# Antibody Fv designs against a DUF6957 protein

The target was a DUF6957 domain-containing protein from Gammaproteobacteria, possibly a single domain of it.

Target: MKSLKEITELLYASGVPMPGSSMSDEDALSYARKNFPCGNFCLVRDWLWLDIETTDAQRHALEKTQRQPALIYAHQVVFDSERRWDVGDFVRSSLLHQFSKGFHFKTLNSVYLLLGPGSRKRANAGTIACLI

Starting Fv, numbered sequentially along each chain: VH: QVQLQQPGAELVMPGASVKLSCKASGYTSEAYLMHWVKQRPGEGLEWIGEIVINNGNTNDNQKFKGKATLTVDKSSSTAYMQLSSLTSEDSAVYYCARDDDELAFLLVMAYWGQGTSVTVSS VL: DIQMTQSPSSLSASLGGKVTITCKASQDIKKDVAWYQHKPGKGPRLLIHYASILQPGIPSRFSGSGSGRDYSFSISNLEPVDIATYYCLQTYKGYTFGAGTKLELK

Predicted complex (target, then binder):
Amino acid sequence: MKSLKEITELLYASGVPMPGSSMSDEDALSYARKNFPCGNFCLVRDWLWLDIETTDAQRHALEKTQRQPALIYAHQVVFDSERRWDVGDFVRSSLLHQFSKGFHFKTLNSVYLLLGPGSRKRANAGTIACLI
Amino acid sequence: QVQLQQPGAELVMPGASVKLSCKASGYTSEAYLMHWVKQRPGEGLEWIGEIVINNGNTNDNQKFKGKATLTVDKSSSTAYMQLSSLTSEDSAVYYCARDDDELAFLLVMAYWGQGTSVTVSS
Amino acid sequence: DIQMTQSPSSLSASLGGKVTITCKASQDIKKDVAWYQHKPGKGPRLLIHYASILQPGIPSRFSGSGSGRDYSFSISNLEPVDIATYYCLQTYKGYTFGAGTKLELK
Repeated sequence: MKSLKEITELLYASGVPMPGSSMSDEDALSYARKNFPCGNFCLVRDWLWLDIETTDAQRHALEKTQRQPALIYAHQVVFDSERRWDVGDFVRSSLLHQFSKGFHFKTLNSVYLLLGPGSRKRANAGTIACLI
Repeated sequence: QVQLQQPGAELVMPGASVKLSCKASGYTSEAYLMHWVKQRPGEGLEWIGEIVINNGNTNDNQKFKGKATLTVDKSSSTAYMQLSSLTSEDSAVYYCARDDDELAFLLVMAYWGQGTSVTVSS
Repeated sequence: DIQMTQSPSSLSASLGGKVTITCKASQDIKKDVAWYQHKPGKGPRLLIHYASILQPGIPSRFSGSGSGRDYSFSISNLEPVDIATYYCLQTYKGYTFGAGTKLELK
């Protein structure tokens, strides 16, 4: 059983710095509406890129379904076009499909636009399984 | 709540084919997989394969190559499994199951249909 | 392929009692184990994932533990609604179910 301490260390301890978009929240929202006019976007700040420790077999199975063993955990939702989360909520994405333009974290159904600096960390599956 | 609806029973002749359906409903915010699982009478569960609902990509158990073919109809949120060249060995209950968005990286089957009982007449 | 040896194949136990079911993997599977309850006429129900983490809404009298190759599942304070067949599933490499354990009440 993963302890609260392990989860807290994953979410709040330092990781490898990673840049995101420097756009203001207002500019990022205008950008998102222009580039994703049908919705399915979420603007986030204070985000973590979590690389999930998986076996080669597990990674292969994910890749056959166009997914990669990575996800975003963000401490702050700036805006969610589908209103799945309120402003200021934390959010955990589903698995990565494609990363582009230095801040487009696309899952199979959504894009998470990574605003401001974040960090990148490796995490074991058990710790990620305990994130709610 | 995610719900998976399957027909209850199918009676089929040896050598024929049957196409089983699994219709998903309920809320979800992310893409998901549909799995298919076989259970012969008095036996355990056996994984057949999985299909991505949004694009139809599959990962299949080699044991069922040539026997089971997985497809999807995106417009109706329905997954299908066709069983071909039926024999008595194919008489079983067939379940569909899908992942949970939060548990997808663990590859576990979180939500299950009630199963379709396929009987291949002798 | 990873084999999952589940034992026992059947159990009889008294109401209010405790039972333990085991699954042994043919290799280390790093806690990539789930446990399911299966009742006739219904689909299997996920109880536990990652060896020991209960699904939301599952009573705390269900528990799981283990590491490496050896995994256990227990039900305490048995109730009539617990009559079912129980399966382990490994997802470390492919998908392998244990053969199942049928639970009956005395």

All structures and binding effects were computed, and none has been checked by experiment.

## CDR-H3 and neighboring loops

Candidate 1 changed VH Glu102 to Tyr and VH Phe105 to Trp. Glu102 had made a backbone hydrogen bond to target Arg92, while Phe105 lay against target Ile52, Leu95, Ala125, Ile128 and Ala129. The pair was predicted to diminish binding relative to the starting design, which remained the current lead. The Fv shifted, Tyr102 only grazed Arg92, and Trp105 found no stable contact, perhaps being too bulky for this nonpolar patch.

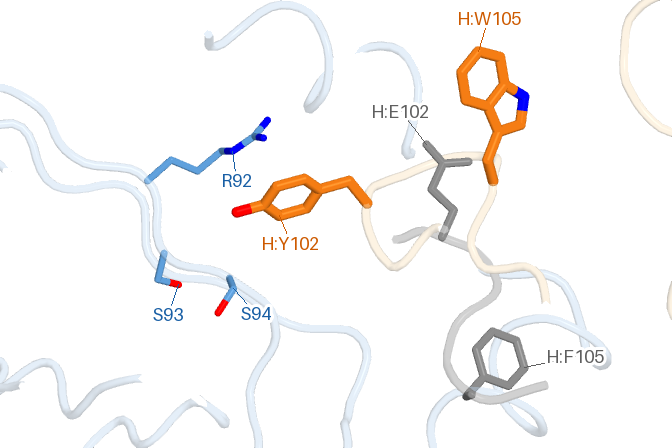
VH Phe105 to Trp and Glu102 to Tyr near target Arg92, Ser93 and Ser94, with the old binder overlaid on the new pose (old side chains gray, new orange, target blue). Dashes in these pictures mark polar contacts in a single prediction; a bond that most other predictions lack is treated as absent in the text.

Candidate 2 changed the same VH Glu102 to Asp, and VL Asp32, hydrogen-bonded to target Gln58, to Asn. It was predicted to boost binding and became the current lead. Asn32 kept its bond, while Asp102 formed a salt bridge with target Arg92 and touched Ile132. VH Leu103 also reached Ile132, and VH Phe105 added a backbone hydrogen bond to Gln58. The shorter acid may have seated the loop better, although the two changes were not separated.

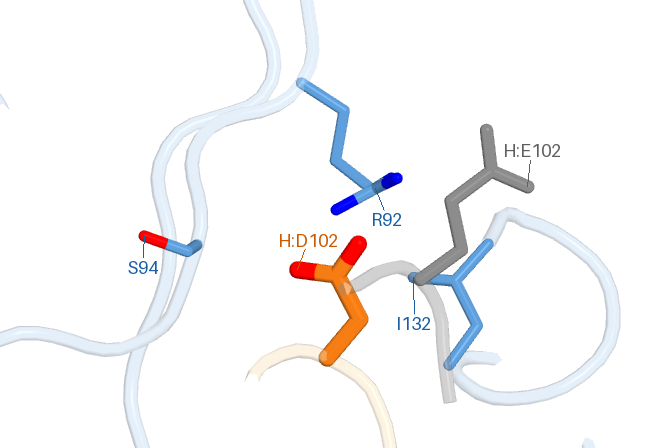
VH Glu102 to Asp beside target Arg92, Ser94 and Ile132.

In candidate 3, VH Asn57 to Leu altered a residue with no lasting contact, and VH Asp99 to Ser replaced a salt-bridge partner of target Arg67. A boost in binding was predicted, and both changes were carried forward. Neither new residue engaged the target steadily, but VH Ser29 bonded to Arg67, VH Ala31 met target Gln66, and VH Asn54 bonded to the target Lys64 backbone. Arg67 was paired with VH Asp101 in this model, which may have made Asp99 dispensable.

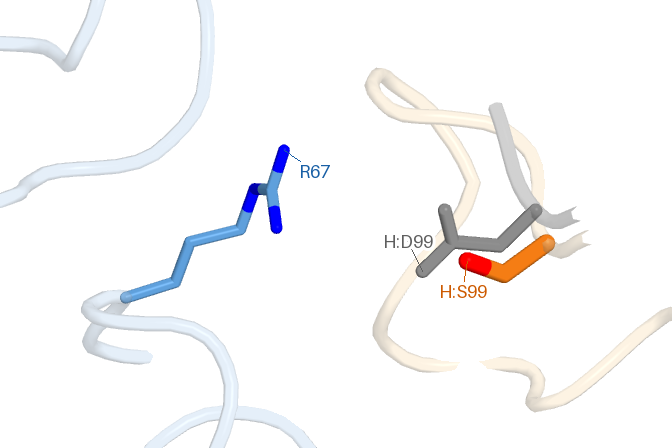
VH Asp99 to Ser beside target Arg67.

## CDR-H1, CDR-H3 and the VL contacts

Candidate 4 combined VH Glu30 to Thr, at a position then lacking stable contacts, with VH Phe105 to Leu. Besides bonding to target Gln58, Phe105 now touched target Ile52, Leu62, Leu95, Ala125, Ile128, Ala129 and Ile132. Binding was predicted to diminish sharply. Neither new residue held the target, and the Fv moved, breaking the CDR-H1 bonds to target Arg67. Leucine probably could not fill the space of the ring.

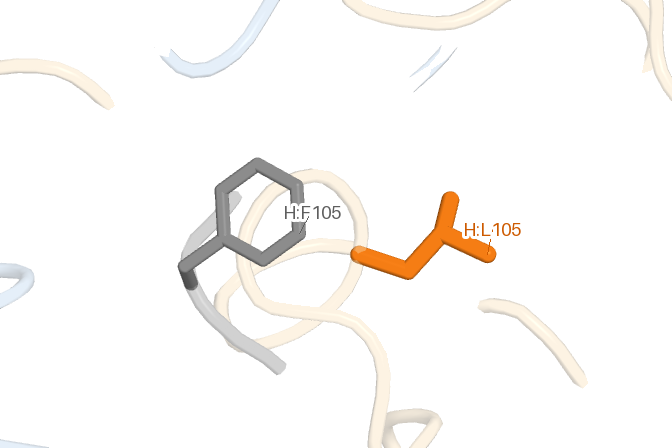
VH Phe105 to Leu, with the old binder overlaid on the new pose and no target residue near enough to draw.

Candidate 5 changed VH Ala31 to Ser and VH Tyr32 to Phe. Ala31 had rested on target Thr65 and Gln66 and bonded through its backbone to Arg67, whereas Tyr32 only brushed Thr65 and Arg67. These changes were predicted to diminish binding greatly. In the shifted pose, Ser31 lost those contacts, Phe32 still skimmed Arg67, and CDR-H3 left target Ile132. Adding one hydroxyl and removing another may have disturbed how CDR-H1 sat.

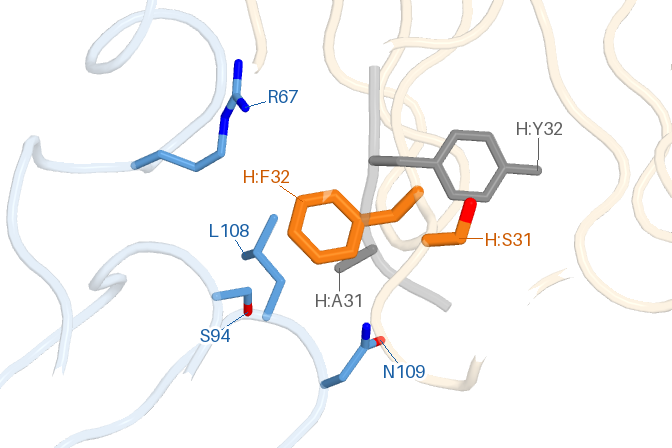
VH Ala31 to Ser and Tyr32 to Phe near target Arg67, Ser94, Leu108 and Asn109, with the old binder overlaid on the new pose.

Candidate 6 paired VH Phe105 to Leu, in the nonpolar patch, with VL Tyr92 to Phe, which lay against target Thr55. The prediction was for greatly diminished binding. Phe92 preserved its contact, but Leu105 disengaged as the Fv shifted and VH Leu103 moved onto target Ile52 and Leu62. The resemblance to candidate 4 pointed toward Leu105 as the likelier cause.

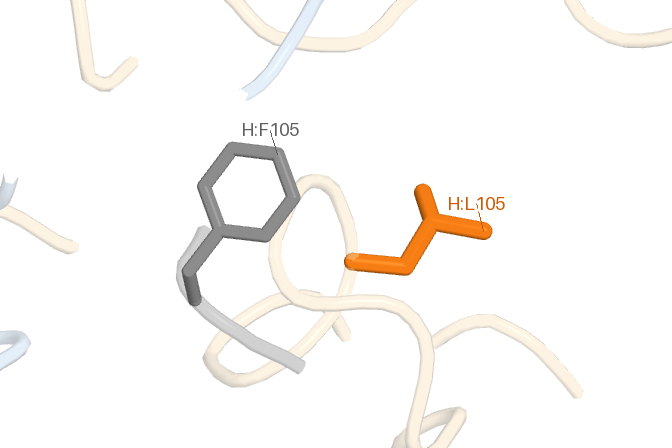
VH Phe105 to Leu, with the old binder overlaid on the new pose and no target residue within drawing range.

Candidate 7 changed the same two contact residues, VH Phe105 to Val and VL Tyr92 to Phe. It too was predicted to diminish binding substantially. The pose held and Phe92 stayed on target Thr55. Val105 retained the backbone bond to target Gln58 but packed only against Leu62, suggesting that this bond could not compensate for the missing ring.

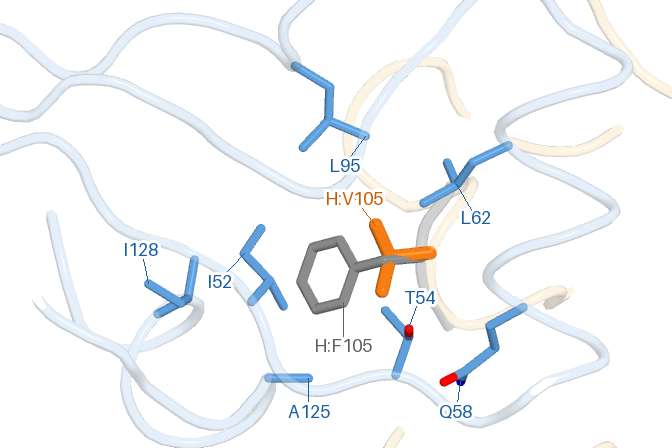
VH Phe105 to Val among target Ile52, Gln58, Leu62, Leu95, Ala125 and Ile128.

## The surface between target Thr55 and Arg92

Candidate 8 introduced VH Tyr32 to Thr and VH Asp101 to Met. Tyr32 had lightly touched target Thr65 and Arg67, and Asp101 had formed a salt bridge with Arg67. Binding was predicted to diminish severely. No reliable pose emerged, so new contacts could not be assigned. Methionine cannot balance an arginine's charge, though losing the tyrosine ring may also have mattered.

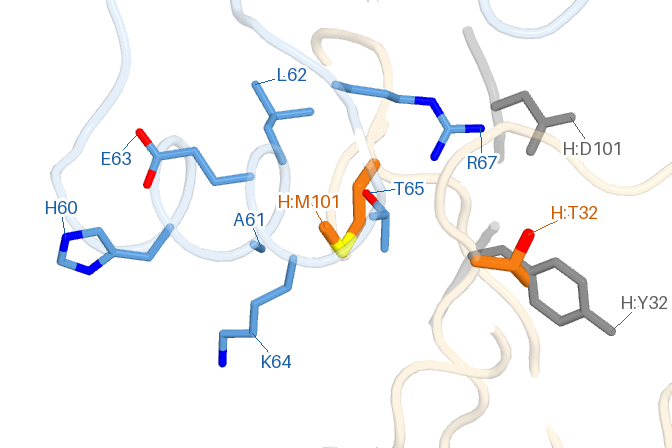
VH Asp101 to Met and Tyr32 to Thr near target Lys64, Thr65 and Arg67, with the variant overlaid on the earlier pose.

Candidate 9 changed VH Leu106 to Thr and VL Tyr92 to Asn. Leu106 had bordered target Gln58, Ala125 and Ala129, and Tyr92 had rested on target Thr55. Together they were predicted to diminish binding markedly. Thr106 merely brushed Gln58, Asn92 made only glancing contact with target Thr55 and Ala57, and VH Phe105 lost Ala129. Smaller polar side chains probably covered these surfaces less well.

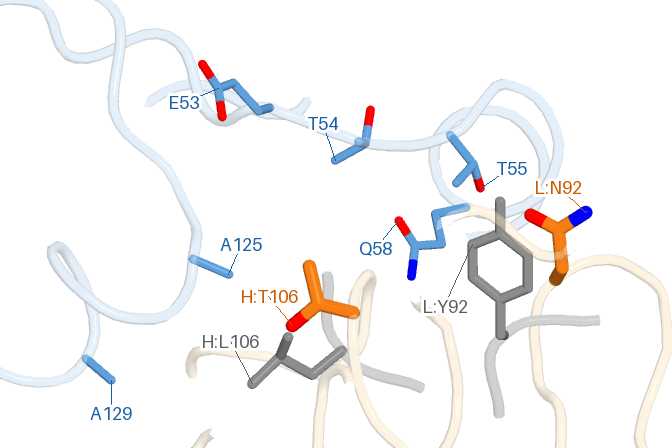
VL Tyr92 to Asn and VH Leu106 to Thr near target Thr55, Gln58, Ala125 and Ala129.

Candidate 10 comprised VH Asp102 to Glu and VH Ala104 to Pro. In the current lead, Asp102 only skirted target Arg92, Ser94, Leu95 and Ile132, and Ala104 lay loosely near target Leu62, Arg67 and Leu95. The pair was predicted to diminish binding considerably. Glu102 formed a salt bridge with Arg92 and Pro104 met target Ala125, but the CDR-H1 bonds to Arg67 disappeared. Proline may have constrained the loop unfavorably, offsetting the local gains.

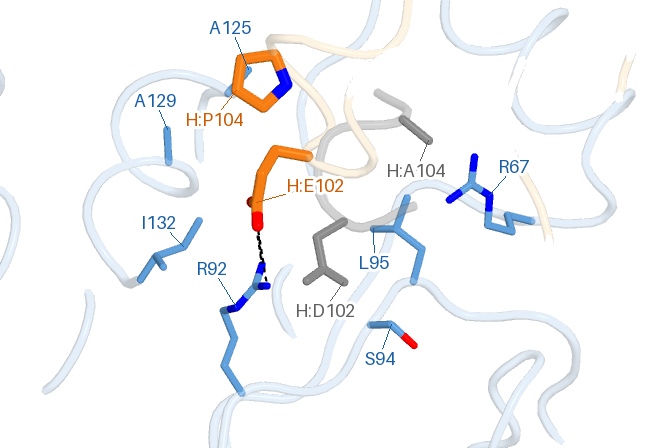
VH Asp102 to Glu and Ala104 to Pro near target Arg67, Arg92, Leu95 and Ala125.

Candidate 11 changed VH Asp101, the partner of target Arg67, to Arg, and VH Leu106, at the edge of target Gln58, Ala125 and Ala129, to Asp. Predicted binding diminished steeply, and the complex could not be modeled with confidence. Arg101 would plausibly repel Arg67, while Asp106 would bring a charge against nonpolar alanines.

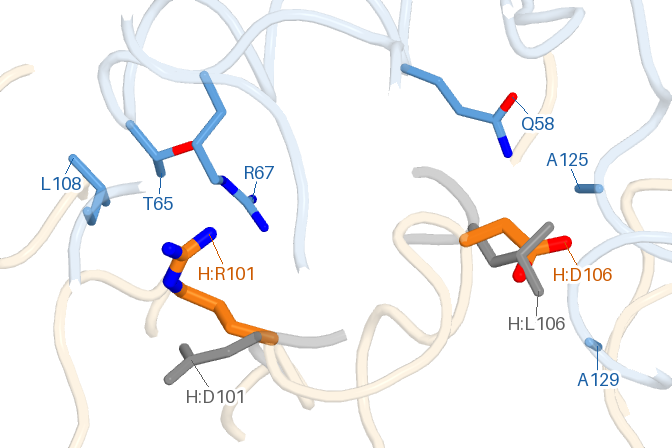
VH Asp101 to Arg and Leu106 to Asp near target Gln58, Arg67, Ala125 and Ala129.

## The nonpolar patch around target Ile128

In candidate 12, VH Leu103 to Pro replaced a contact with target Ile132, and VH Phe105 to Asn replaced the ring in the adjoining patch. This was predicted to diminish binding strongly. The Fv adopted a different pose, with Pro103 only loosely touching the patch and Asn105 retaining just the backbone bond to target Gln58. The loss of two large hydrophobic side chains was a likely reason.

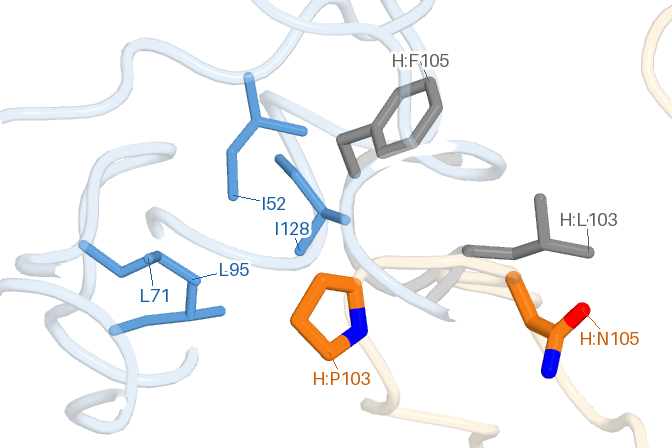
VH Phe105 to Asn and Leu103 to Pro near target Ile52, Leu71, Leu95 and Ile128, with the old binder overlaid on the new pose.

Candidate 13 changed VH Phe105, in the same patch, to Tyr, and VL Tyr50, which covered target Ala125 and Gly126, to Phe. It was predicted to diminish binding drastically and yielded no dependable pose. A hydroxyl at VH position 105 may have lacked room or a polar partner, but an effect of removing the VL hydroxyl could not be excluded.

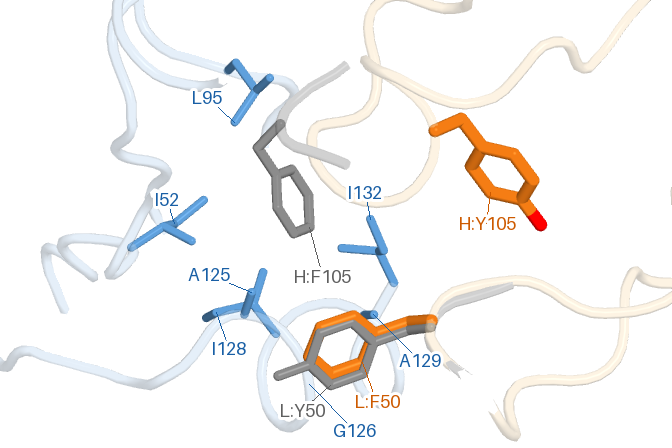
VH Phe105 to Tyr and VL Tyr50 to Phe near target Ile52, Leu95, Ala125, Gly126 and Ile128, with the variant overlaid on the earlier pose.

## The VH loops near target Thr65 and Ser94

Candidate 14 changed VH Ala31 to Glu and VH Ala104 to Gly. Ala31 had contacted target Thr65, Gln66 and Arg67, while Ala104 had only grazed target Leu62, Arg67 and Leu95. The combination was predicted to boost binding and became the current lead. The Fv shifted, with Glu31 hydrogen-bonding to target Ser94 and lying against Leu108, and VH Glu30 engaging target Asn109. Gly104 made no steady contact, and VH Phe105 now lay on target Thr54 and Gln58. Glutamate's reach and glycine's flexibility may both have helped.

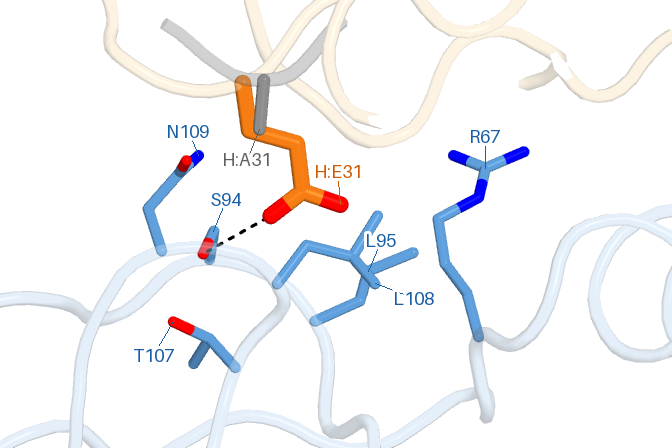
VH Ala31 to Glu near target Ser94, Leu108 and Asn109, with the old binder overlaid on the new pose.

Candidate 15 changed VH Glu31, on target Ser94 and Leu108, to Leu, and VH Phe105, on target Thr54 and Gln58, to Lys. Binding was predicted to diminish greatly. The pose moved, Leu31 barely reached target Asn109, and Lys105 had no stable partner. VH Glu30 and Lys74 also lost their bonds to Asn109. Leucine's inability to hydrogen-bond through its side chain probably compounded the loss of the ring.

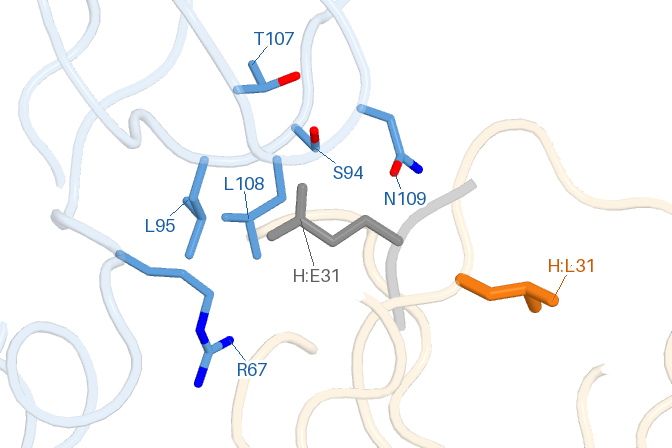
VH Glu31 to Leu near target Ser94, Leu108 and Asn109.

Candidate 16 carried VH Val52 to Ile and VH Asn59 to Phe. Val52 had touched target Thr65, and Asn59 had rested on target Ala61 and bonded to its backbone. The changes were predicted to diminish binding sharply, leaving no trustworthy pose. Both added bulk and Phe59 could not supply the side-chain hydrogen bond, so CDR-H2 may no longer have fitted.

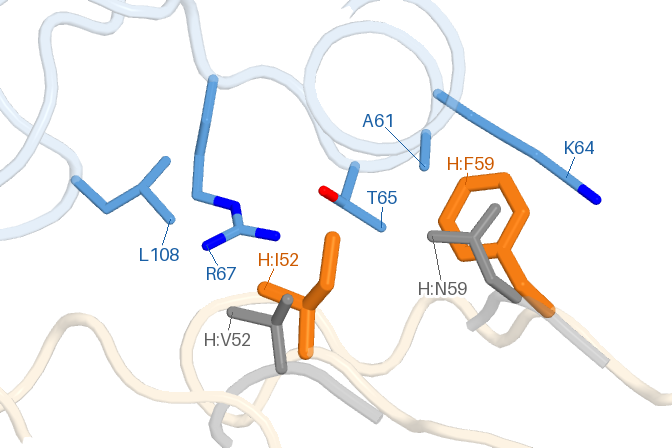
VH Val52 to Ile and Asn59 to Phe near target Ala61, Lys64 and Thr65, with the variant overlaid on the earlier pose.

Candidate 17 changed VH Glu31 to Ala and VH Phe105 to Thr, replacing the residues on target Ser94 and Leu108 and on Thr54 and Gln58, respectively. Greatly diminished binding was predicted, and the model did not settle on a pose. Alanine had been tolerated in earlier leads, making Thr105 the stronger suspect, although the shifted pose may have depended on Glu31.

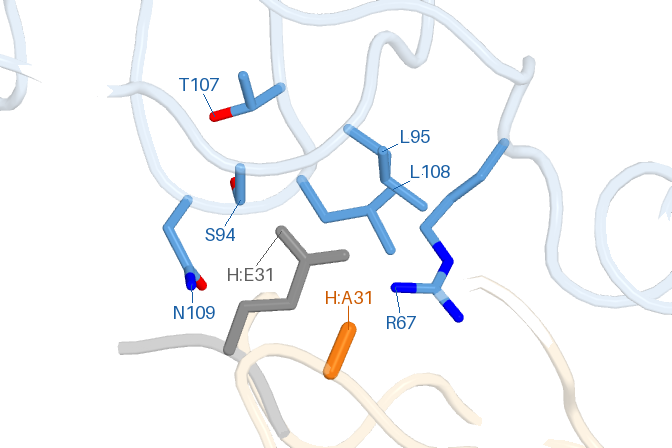
VH Glu31 to Ala near target Ser94, Leu108 and Asn109.

## The resulting interface

Candidate 14 was the best design overall, with a confidently modeled interface and far better predicted binding than the start. It carried VH Ala31 to Glu, Asn57 to Leu, Asp99 to Ser, Glu102 to Asp and Ala104 to Gly, plus VL Asp32 to Asn.

Final Fv: VH: QVQLQQPGAELVMPGASVKLSCKASGYTSEEYLMHWVKQRPGEGLEWIGEIVINNGLTNDNQKFKGKATLTVDKSSSTAYMQLSSLTSEDSAVYYCARSDDDLGFLLVMAYWGQGTSVTVSS VL: DIQMTQSPSSLSASLGGKVTITCKASQDIKKNVAWYQHKPGKGPRLLIHYASILQPGIPSRFSGSGSGRDYSFSISNLEPVDIATYYCLQTYKGYTFGAGTKLELK

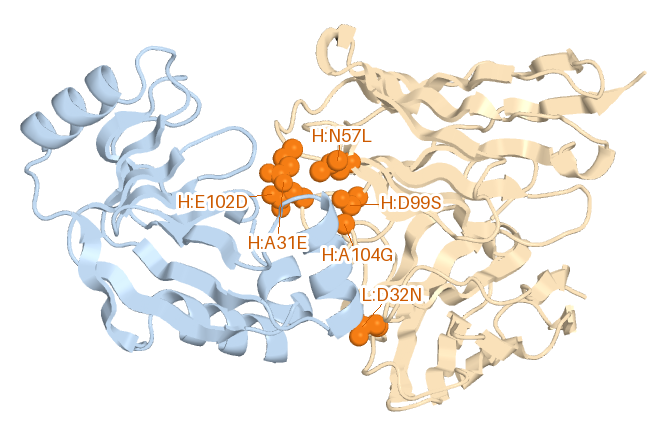
The final complex, with the target pale blue, the binder pale orange and side chains differing from the start as orange spheres.

Because changes came in pairs, individual preferences remain inferences. The predictions most consistently favored Phe at VH 105, since every candidate replacing it fared worse, whether the substitute was larger, smaller, polar or charged. They also favored hydrophobic cover from VH Leu103 on target Leu95, VH Leu106 on Ala125 and Ala129, and VL Tyr50 and Tyr92 on Gly126 and Thr55, respectively.

At the polar sites, the predictions favored acids, with VH Glu30 facing target Arg84, VH Glu31 facing Ser94 and VH Asp102 facing Arg92. They also supported keeping VH Asp101, although its salt bridge was absent from the final model. Asparagines suited the hydrogen bonds from VL 32 to target Gln58 and from VH 59 to the Ala61 backbone. Extra bulk at VH 52 and 59, proline at VH 103 or 104, positive charge at VH 101 and polar residues at VH 106 all accompanied diminished predicted binding and appear best avoided.